Designing a nanobody against a Hyphomicrobiales DNA-binding protein

The target is a DNA-binding protein from Hyphomicrobiales, or possibly one domain of it. The structures and effects described here are a model's predictions, plausible but untested by experiment.

Target sequence: MQTIADIFDAFGGSSAVARVLGVGASTASEMKRRGNIPPKYWMGIVEGAKRLDLPGVTYEALAKIHAGAVGGAPGAVSDQAPEASEAAQ

Starting nanobody: QVQLVESGGGLVQAGGSLRLSCAASGFTLRDYNSHWYRQAPGKEREWVAAIYRLRGSTHYADSVKGRFTISRDNAKNTVYLQMNSLKPEDTAVYYCNVLRILSPTEFITYWGQGTQVTVSA

Residues are numbered sequentially along each chain, without an antibody numbering scheme. The binder's CDR2 loop lies along the target's first helix, with R55 forming salt bridges to target D6 and D9, and Y52 resting against target M1, D9 and A10. From CDR1, N33 hydrogen-bonds to the backbone of target A10. CDR3 covers a largely hydrophobic patch around target F11, V20 and L52, while binder H35 and W47 meet target P55.

Every change is to the binder. Each mutant is built from, and compared with, the working design, meaning the best one so far.

1. Problem: Binder S57 in CDR2 hydrogen-bonds to target D9. Sort S57->L into one of three predicted bins: stronger binder, weaker binder, or no change. Solution: Much weaker, and the starting design stays. The model cannot place the mutant reliably. Leucine has no hydroxyl to offer the aspartate, and probably puts greasy bulk against its charge.

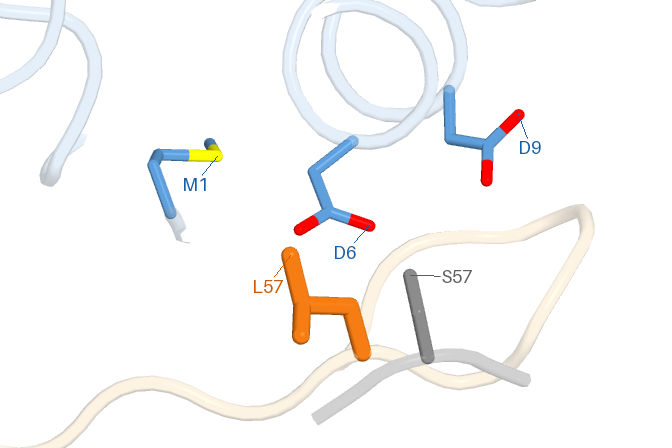
S57->L near target M1, D6 and D9, with the old side chain gray, the new one orange and target residues blue. These views use one predicted model apiece and draw its polar contacts as dashes; the description keeps to bonds found in a majority of the models.

2. Problem: Binder S103 in CDR3 only grazes target L52. Is the S103->G mutant predicted to bind less well than the working design? Solution: No, it binds better in the model and becomes the working design. G103 still just grazes L52. Binder Y37 gains contact with target P55, while binder P104 loses a backbone hydrogen bond to target R51. These contacts do not clearly explain the gain, though glycine may let the loop turn more comfortably.

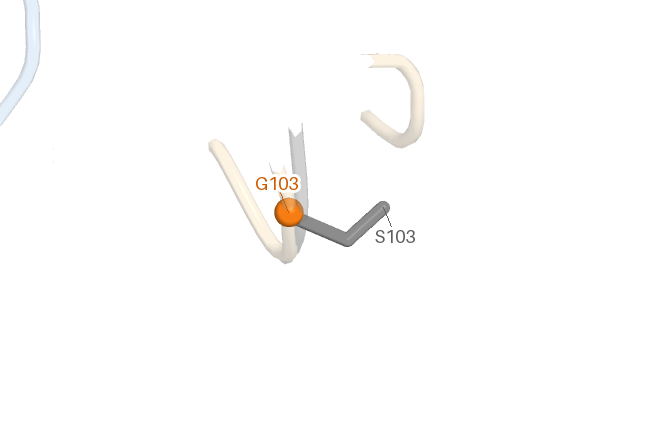
S103->G, with no target residue close enough to be drawn.

3. Problem: Binder P104 in CDR3 rests against target R19 and V20. Is predicted binding better after P104->D, or not? Solution: Not. It is far worse, and the change is dropped. No dependable binding mode emerges. Aspartate might seem a good partner for R19, but the proline ring probably matters more, stiffening the loop and offering V20 a nonpolar face.

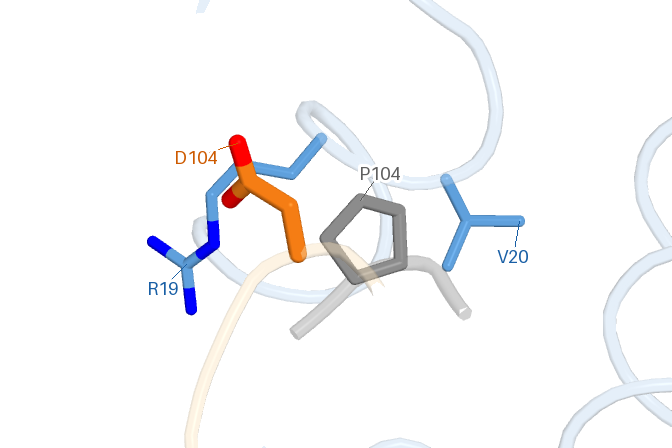
P104->D laid onto the earlier design's pose, with target R19 and V20.

4. Problem: Binder P104 lies against target R19 and V20, and its neighbor T105 brushes target R51 and L52. Is P104->W + T105->I predicted to be stronger, weaker or unchanged? Solution: Much weaker, so neither change is kept. The mutant's position on the target is uncertain. Both side chains add hydrophobic surface, but the loop may lack room for them or miss its proline.

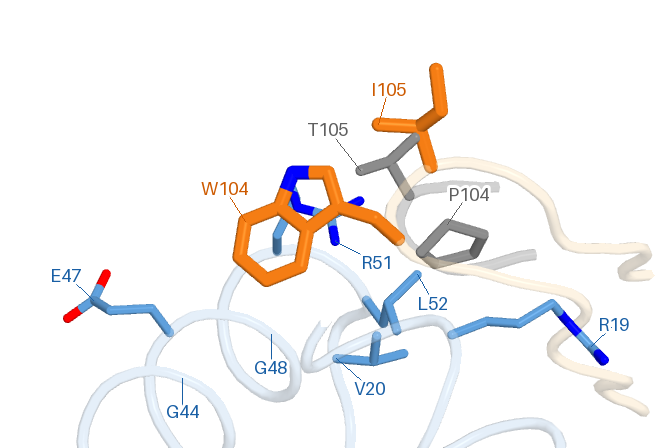
P104->W + T105->I, with target residues including R19, V20, R51 and L52.

5. Problem: Binder L54 in CDR2 touches target G12, and binder T105 lightly meets target R51 and L52. Does L54->D + T105->D bind less well in the model? Solution: Yes, far less well, and it is set aside. The model finds no convincing fit. An aspartate at 54 trades a nonpolar contact for negative charge near target D9, which could repel it, but either change might be responsible.

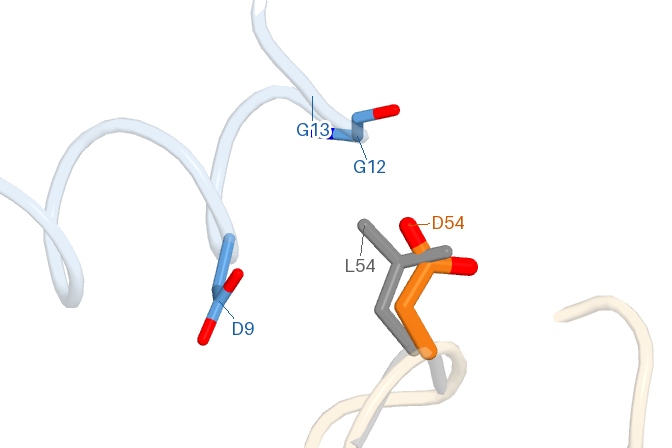
L54->D laid onto the earlier design's pose, with target D9, G12 and G13.

6. Problem: Binder H59 in CDR2 sits against target D6, while binder T105 skims target R51 and L52. Is computed binding better after H59->R + T105->D, or not? Solution: Not. It is much worse, and both changes are discarded. No trustworthy complex forms. Each new charge has an opposite one nearby, target D6 or R51, which suggests that matching charges is not enough without the right geometry.

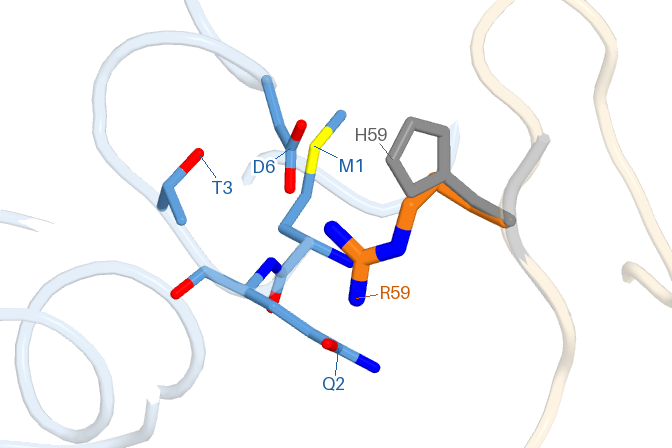
H59->R laid onto the earlier design's pose, with target M1, Q2, T3 and D6.

7. Problem: Binder H59 contacts target D6. Which predicted bin takes H59->Y: stronger, weaker or no change? Solution: Weaker by a wide margin, so histidine stays. The mutant has no well-defined placement. Tyrosine keeps a ring but, like arginine, is longer than histidine, so space beside the target's N-terminus may be limited.

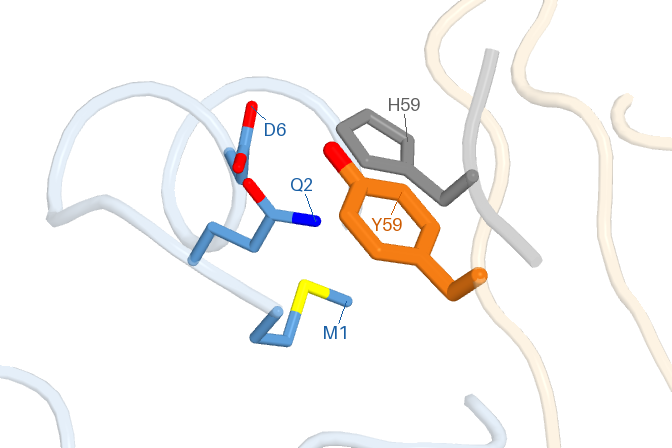
H59->Y beside target M1, Q2 and D6.

8. Problem: Binder I101 in CDR3 nestles among target F11, L52 and L54, and binder T105 grazes target R51 and L52. Is I101->R + T105->D expected to bind less well than the working design? Solution: Yes, much less well, and it is not kept. The model cannot settle on an arrangement. Burying arginine in a hydrophobic patch is a likely cost, although T105->D, never tested alone, may contribute.

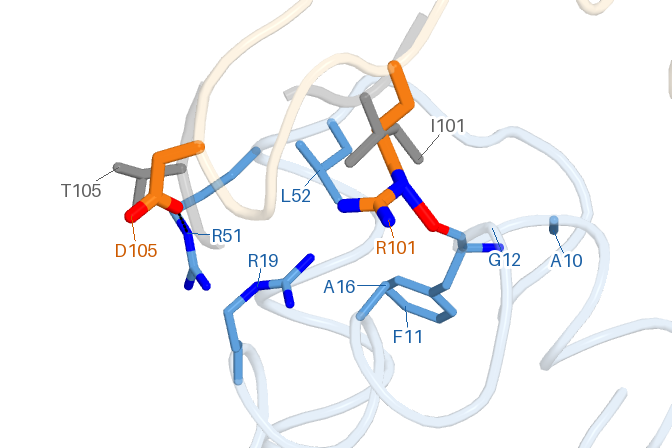
I101->R + T105->D, with target residues including F11, R19, R51 and L52.

9. Problem: Binder R53 in CDR2 makes faint contact with target G12, and binder P104 leans on target R19 and V20. Is modelled binding better after R53->N + P104->H, or not? Solution: Not. It is far worse, and the pair is dropped. The docking is unreliable. Losing the proline is again a suspect, but so is removing a positive charge from the loop that faces the target's acidic helix.

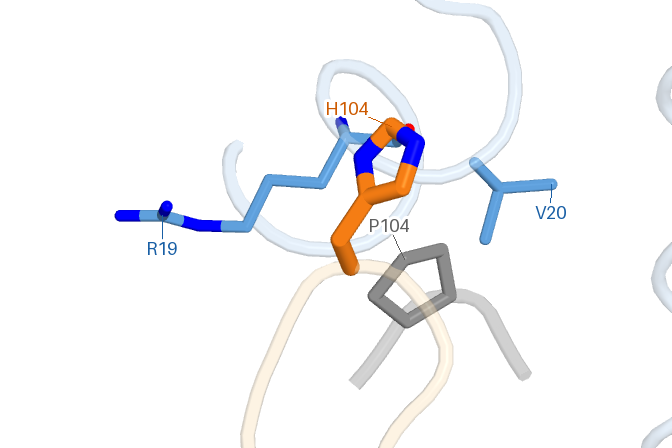
P104->H beside target R19 and V20.

10. Problem: Binder H35 in CDR1 touches target P55, and binder L99 in CDR3 touches target L54. Sort H35->Y + L99->E by predicted binding: stronger, weaker or no change. Solution: Much weaker, leaving the working design as it is. No credible placement is found. Tyrosine may crowd P55, and glutamate brings charge to a nonpolar contact next to the acidic target D53. Their effects cannot be separated.

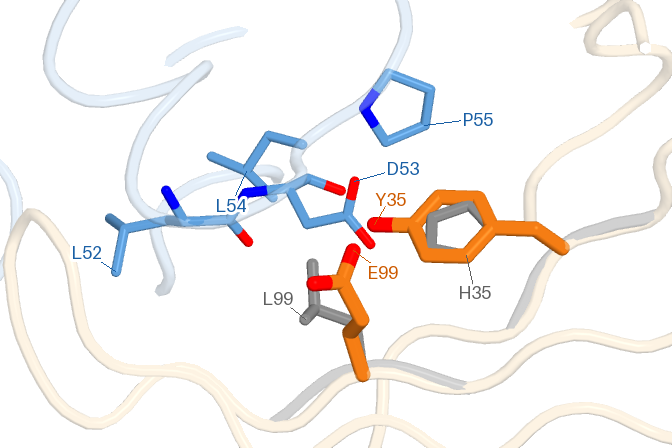
H35->Y + L99->E laid onto the earlier design's pose, with target L52, D53, L54 and P55.

11. Problem: Binder G103 in CDR3 has only a slight contact with target L52. Is the G103->E mutant predicted to bind less well? Solution: Yes, far less well, so glycine remains. The model loses its hold on the complex, despite target R19 being nearby. With glycine ahead of both serine and glutamate, this turn probably favors a flexible backbone without a side chain.

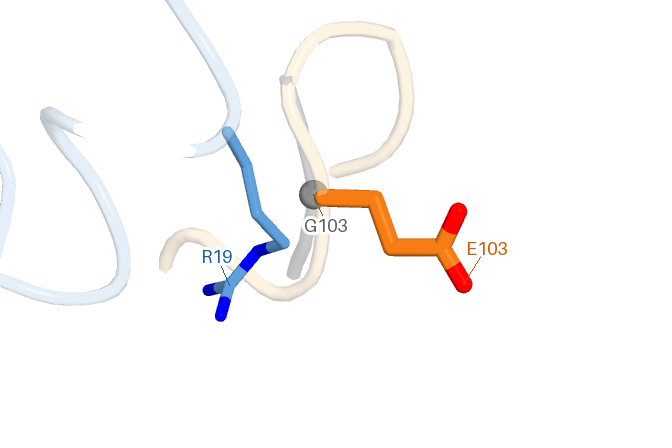
G103->E near target R19.

12. Problem: Binder P104 rests on target R19 and V20. Is predicted binding better after P104->W alone, or not? Solution: Not. It is worse, and proline stays. Again the placement is uncertain. The setback is smaller than with T105->I included, hinting that the isoleucine adds its own cost. Acidic and aromatic replacements both lose ground here, consistent with a need for proline's shape.

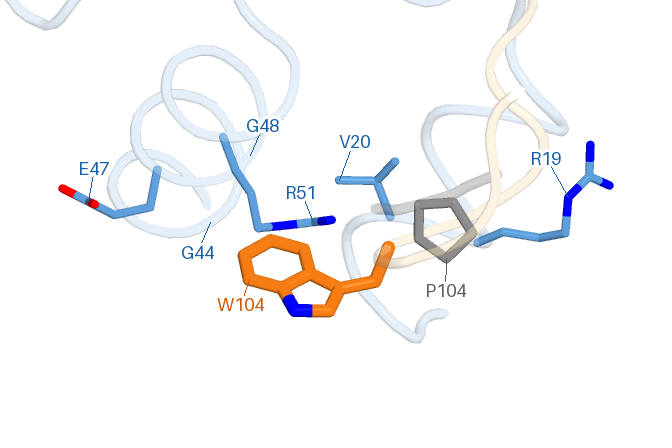
P104->W, with target residues including R19, V20, E47 and R51.

13. Problem: Binder R53 just reaches target G12, and binder F107 in CDR3 lies against target L52 and D53. Is R53->K + F107->K predicted to be stronger, weaker or unchanged? Solution: Much stronger, and this becomes the working design. K53 sits more firmly against target G12. K107 keeps the contact with target L52, hydrogen-bonds to its backbone and forms a salt bridge with target D53. The binder shifts, gaining hydrogen bonds from N33 to the backbone of target D9, and from the backbones of L102 and P104 to target R19 and R51, respectively. Binder Y37 leaves target P55, and P104 leaves target V20. Lysine plausibly suits position 107 because its carbon chain can cover leucine while its charged tip reaches aspartate, but neither change is tested alone.

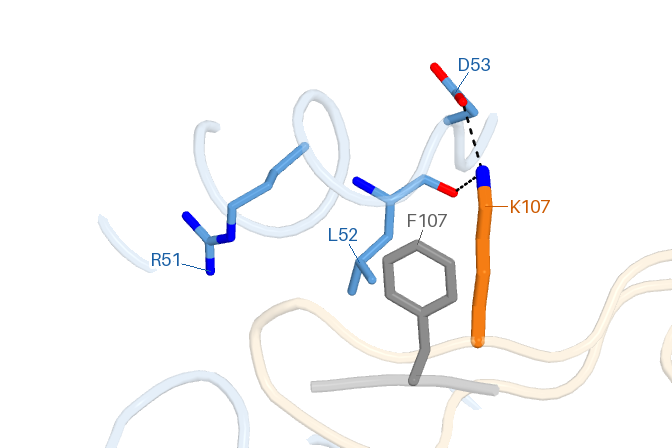
F107->K beside target R51, L52 and D53.

14. Problem: Binder N33 hydrogen-bonds to the backbone of target D9 and A10, and binder I101 contacts target F11 and L52. Is N33->T + I101->L expected to bind less well than the working design? Solution: Yes, much less well, and neither change is carried forward. The model offers no reliable complex. Threonine may be too short to replace asparagine's hydrogen bonds, and leucine branches differently from isoleucine, so either could spoil the fit.

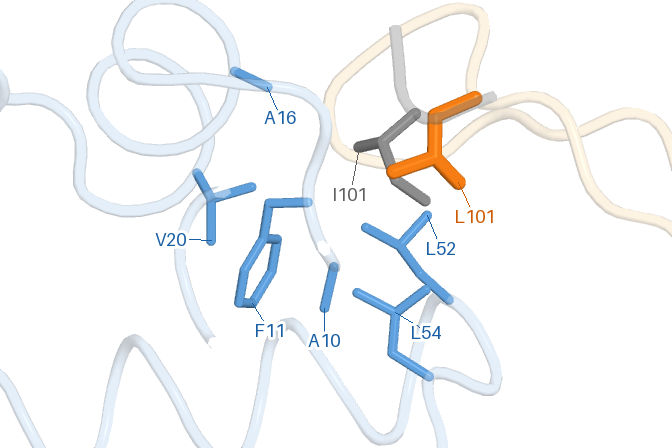
I101->L, with target residues including A10, F11, V20 and L52.

15. Problem: Binder I101 touches target F11 and L52, while binder K107 lies along target L52, bonds to its backbone and pairs with target D53. Is computed binding better after I101->L + K107->H, or not? Solution: Not. It is far worse, and the mutant is dropped. L101 keeps the same partners. H107 still touches L52 and hydrogen-bonds to D53, but the salt bridge and backbone bond are gone. As the binder shifts, L99 meets target D53 and L102 loses its bond to target R19. Histidine, shorter and mostly neutral, probably substitutes poorly for lysine, though I101->L may share the blame.

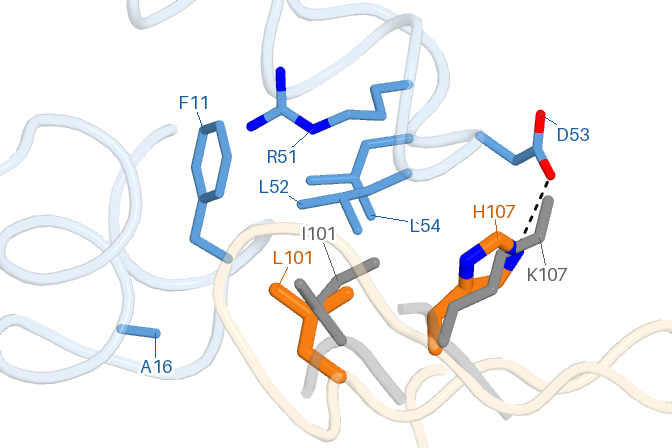
I101->L + K107->H, with the old binder laid onto the new pose and target residues including F11, L52 and D53.

16. Problem: Binder T28 in CDR1 has no lasting contact with the target. Sort T28->S into a predicted bin: stronger binder, weaker binder, or no change. Solution: Essentially no change, and the working design keeps threonine. Serine makes no consistent contact either, so removing a methyl group here probably matters little.

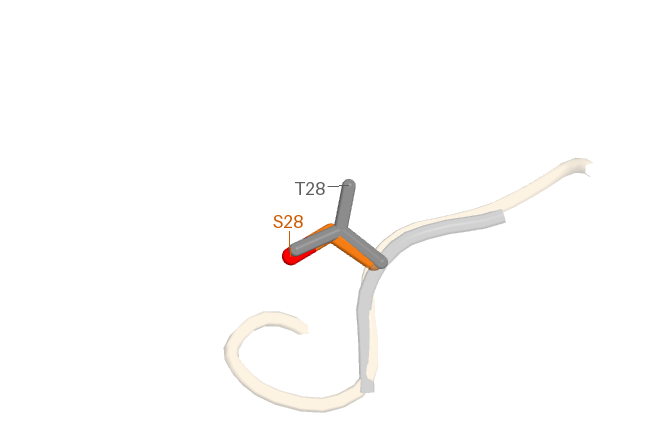
T28->S, with no target residue close enough to be drawn.

The best design overall is mutant 13, carrying R53->K + S103->G + F107->K. It is predicted to bind far better than the starting nanobody, with moderate confidence in the modelled interface.

Final sequence: QVQLVESGGGLVQAGGSLRLSCAASGFTLRDYNSHWYRQAPGKEREWVAAIYKLRGSTHYADSVKGRFTISRDNAKNTVYLQMNSLKPEDTAVYYCNVLRILGPTEKITYWGQGTQVTVSA

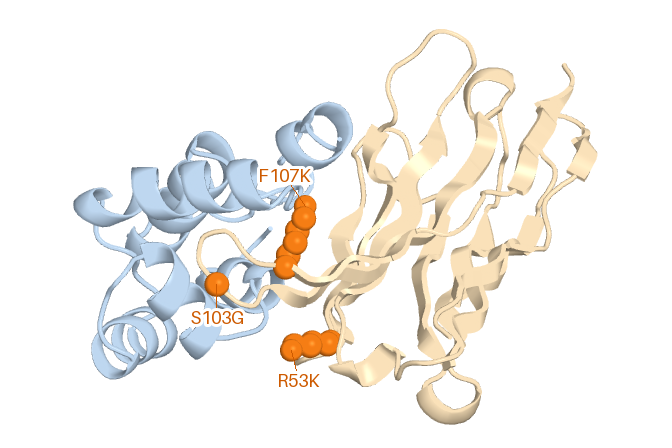
The whole final complex, with the target pale blue, the binder pale orange and side chains that differ from the start as orange spheres.

The predictions favor a binder that covers the target's hydrophobic patch and makes well-placed polar bonds around it. Nonpolar I101 and L99 cover target F11, L52 and L54, with H35 and W47 against target P55. At the patch's edge, position 107 appears to want a long, positive side chain for target L52 and D53. A glycine-proline turn at 103 and 104 is favored, with the loop's backbone bonding to target R19 and R51.

Along the target's first helix, the predictions favor the amide of N33 for the backbone of D9 and A10, the ring of Y52 against M1, D9 and A10, and compact H59 beside D6. Binder K53 and L54 cover target G12, and R55 lies against target D9. Small, polar serine is preferred to leucine at 57, at least in the starting design.

The predictions argue against replacing P104, adding a side chain at 103, enlarging 57 or 59, and putting charge into the hydrophobic patch. Every mutant that adds an acidic residue also fares much worse, although most carry a second change that could share responsibility.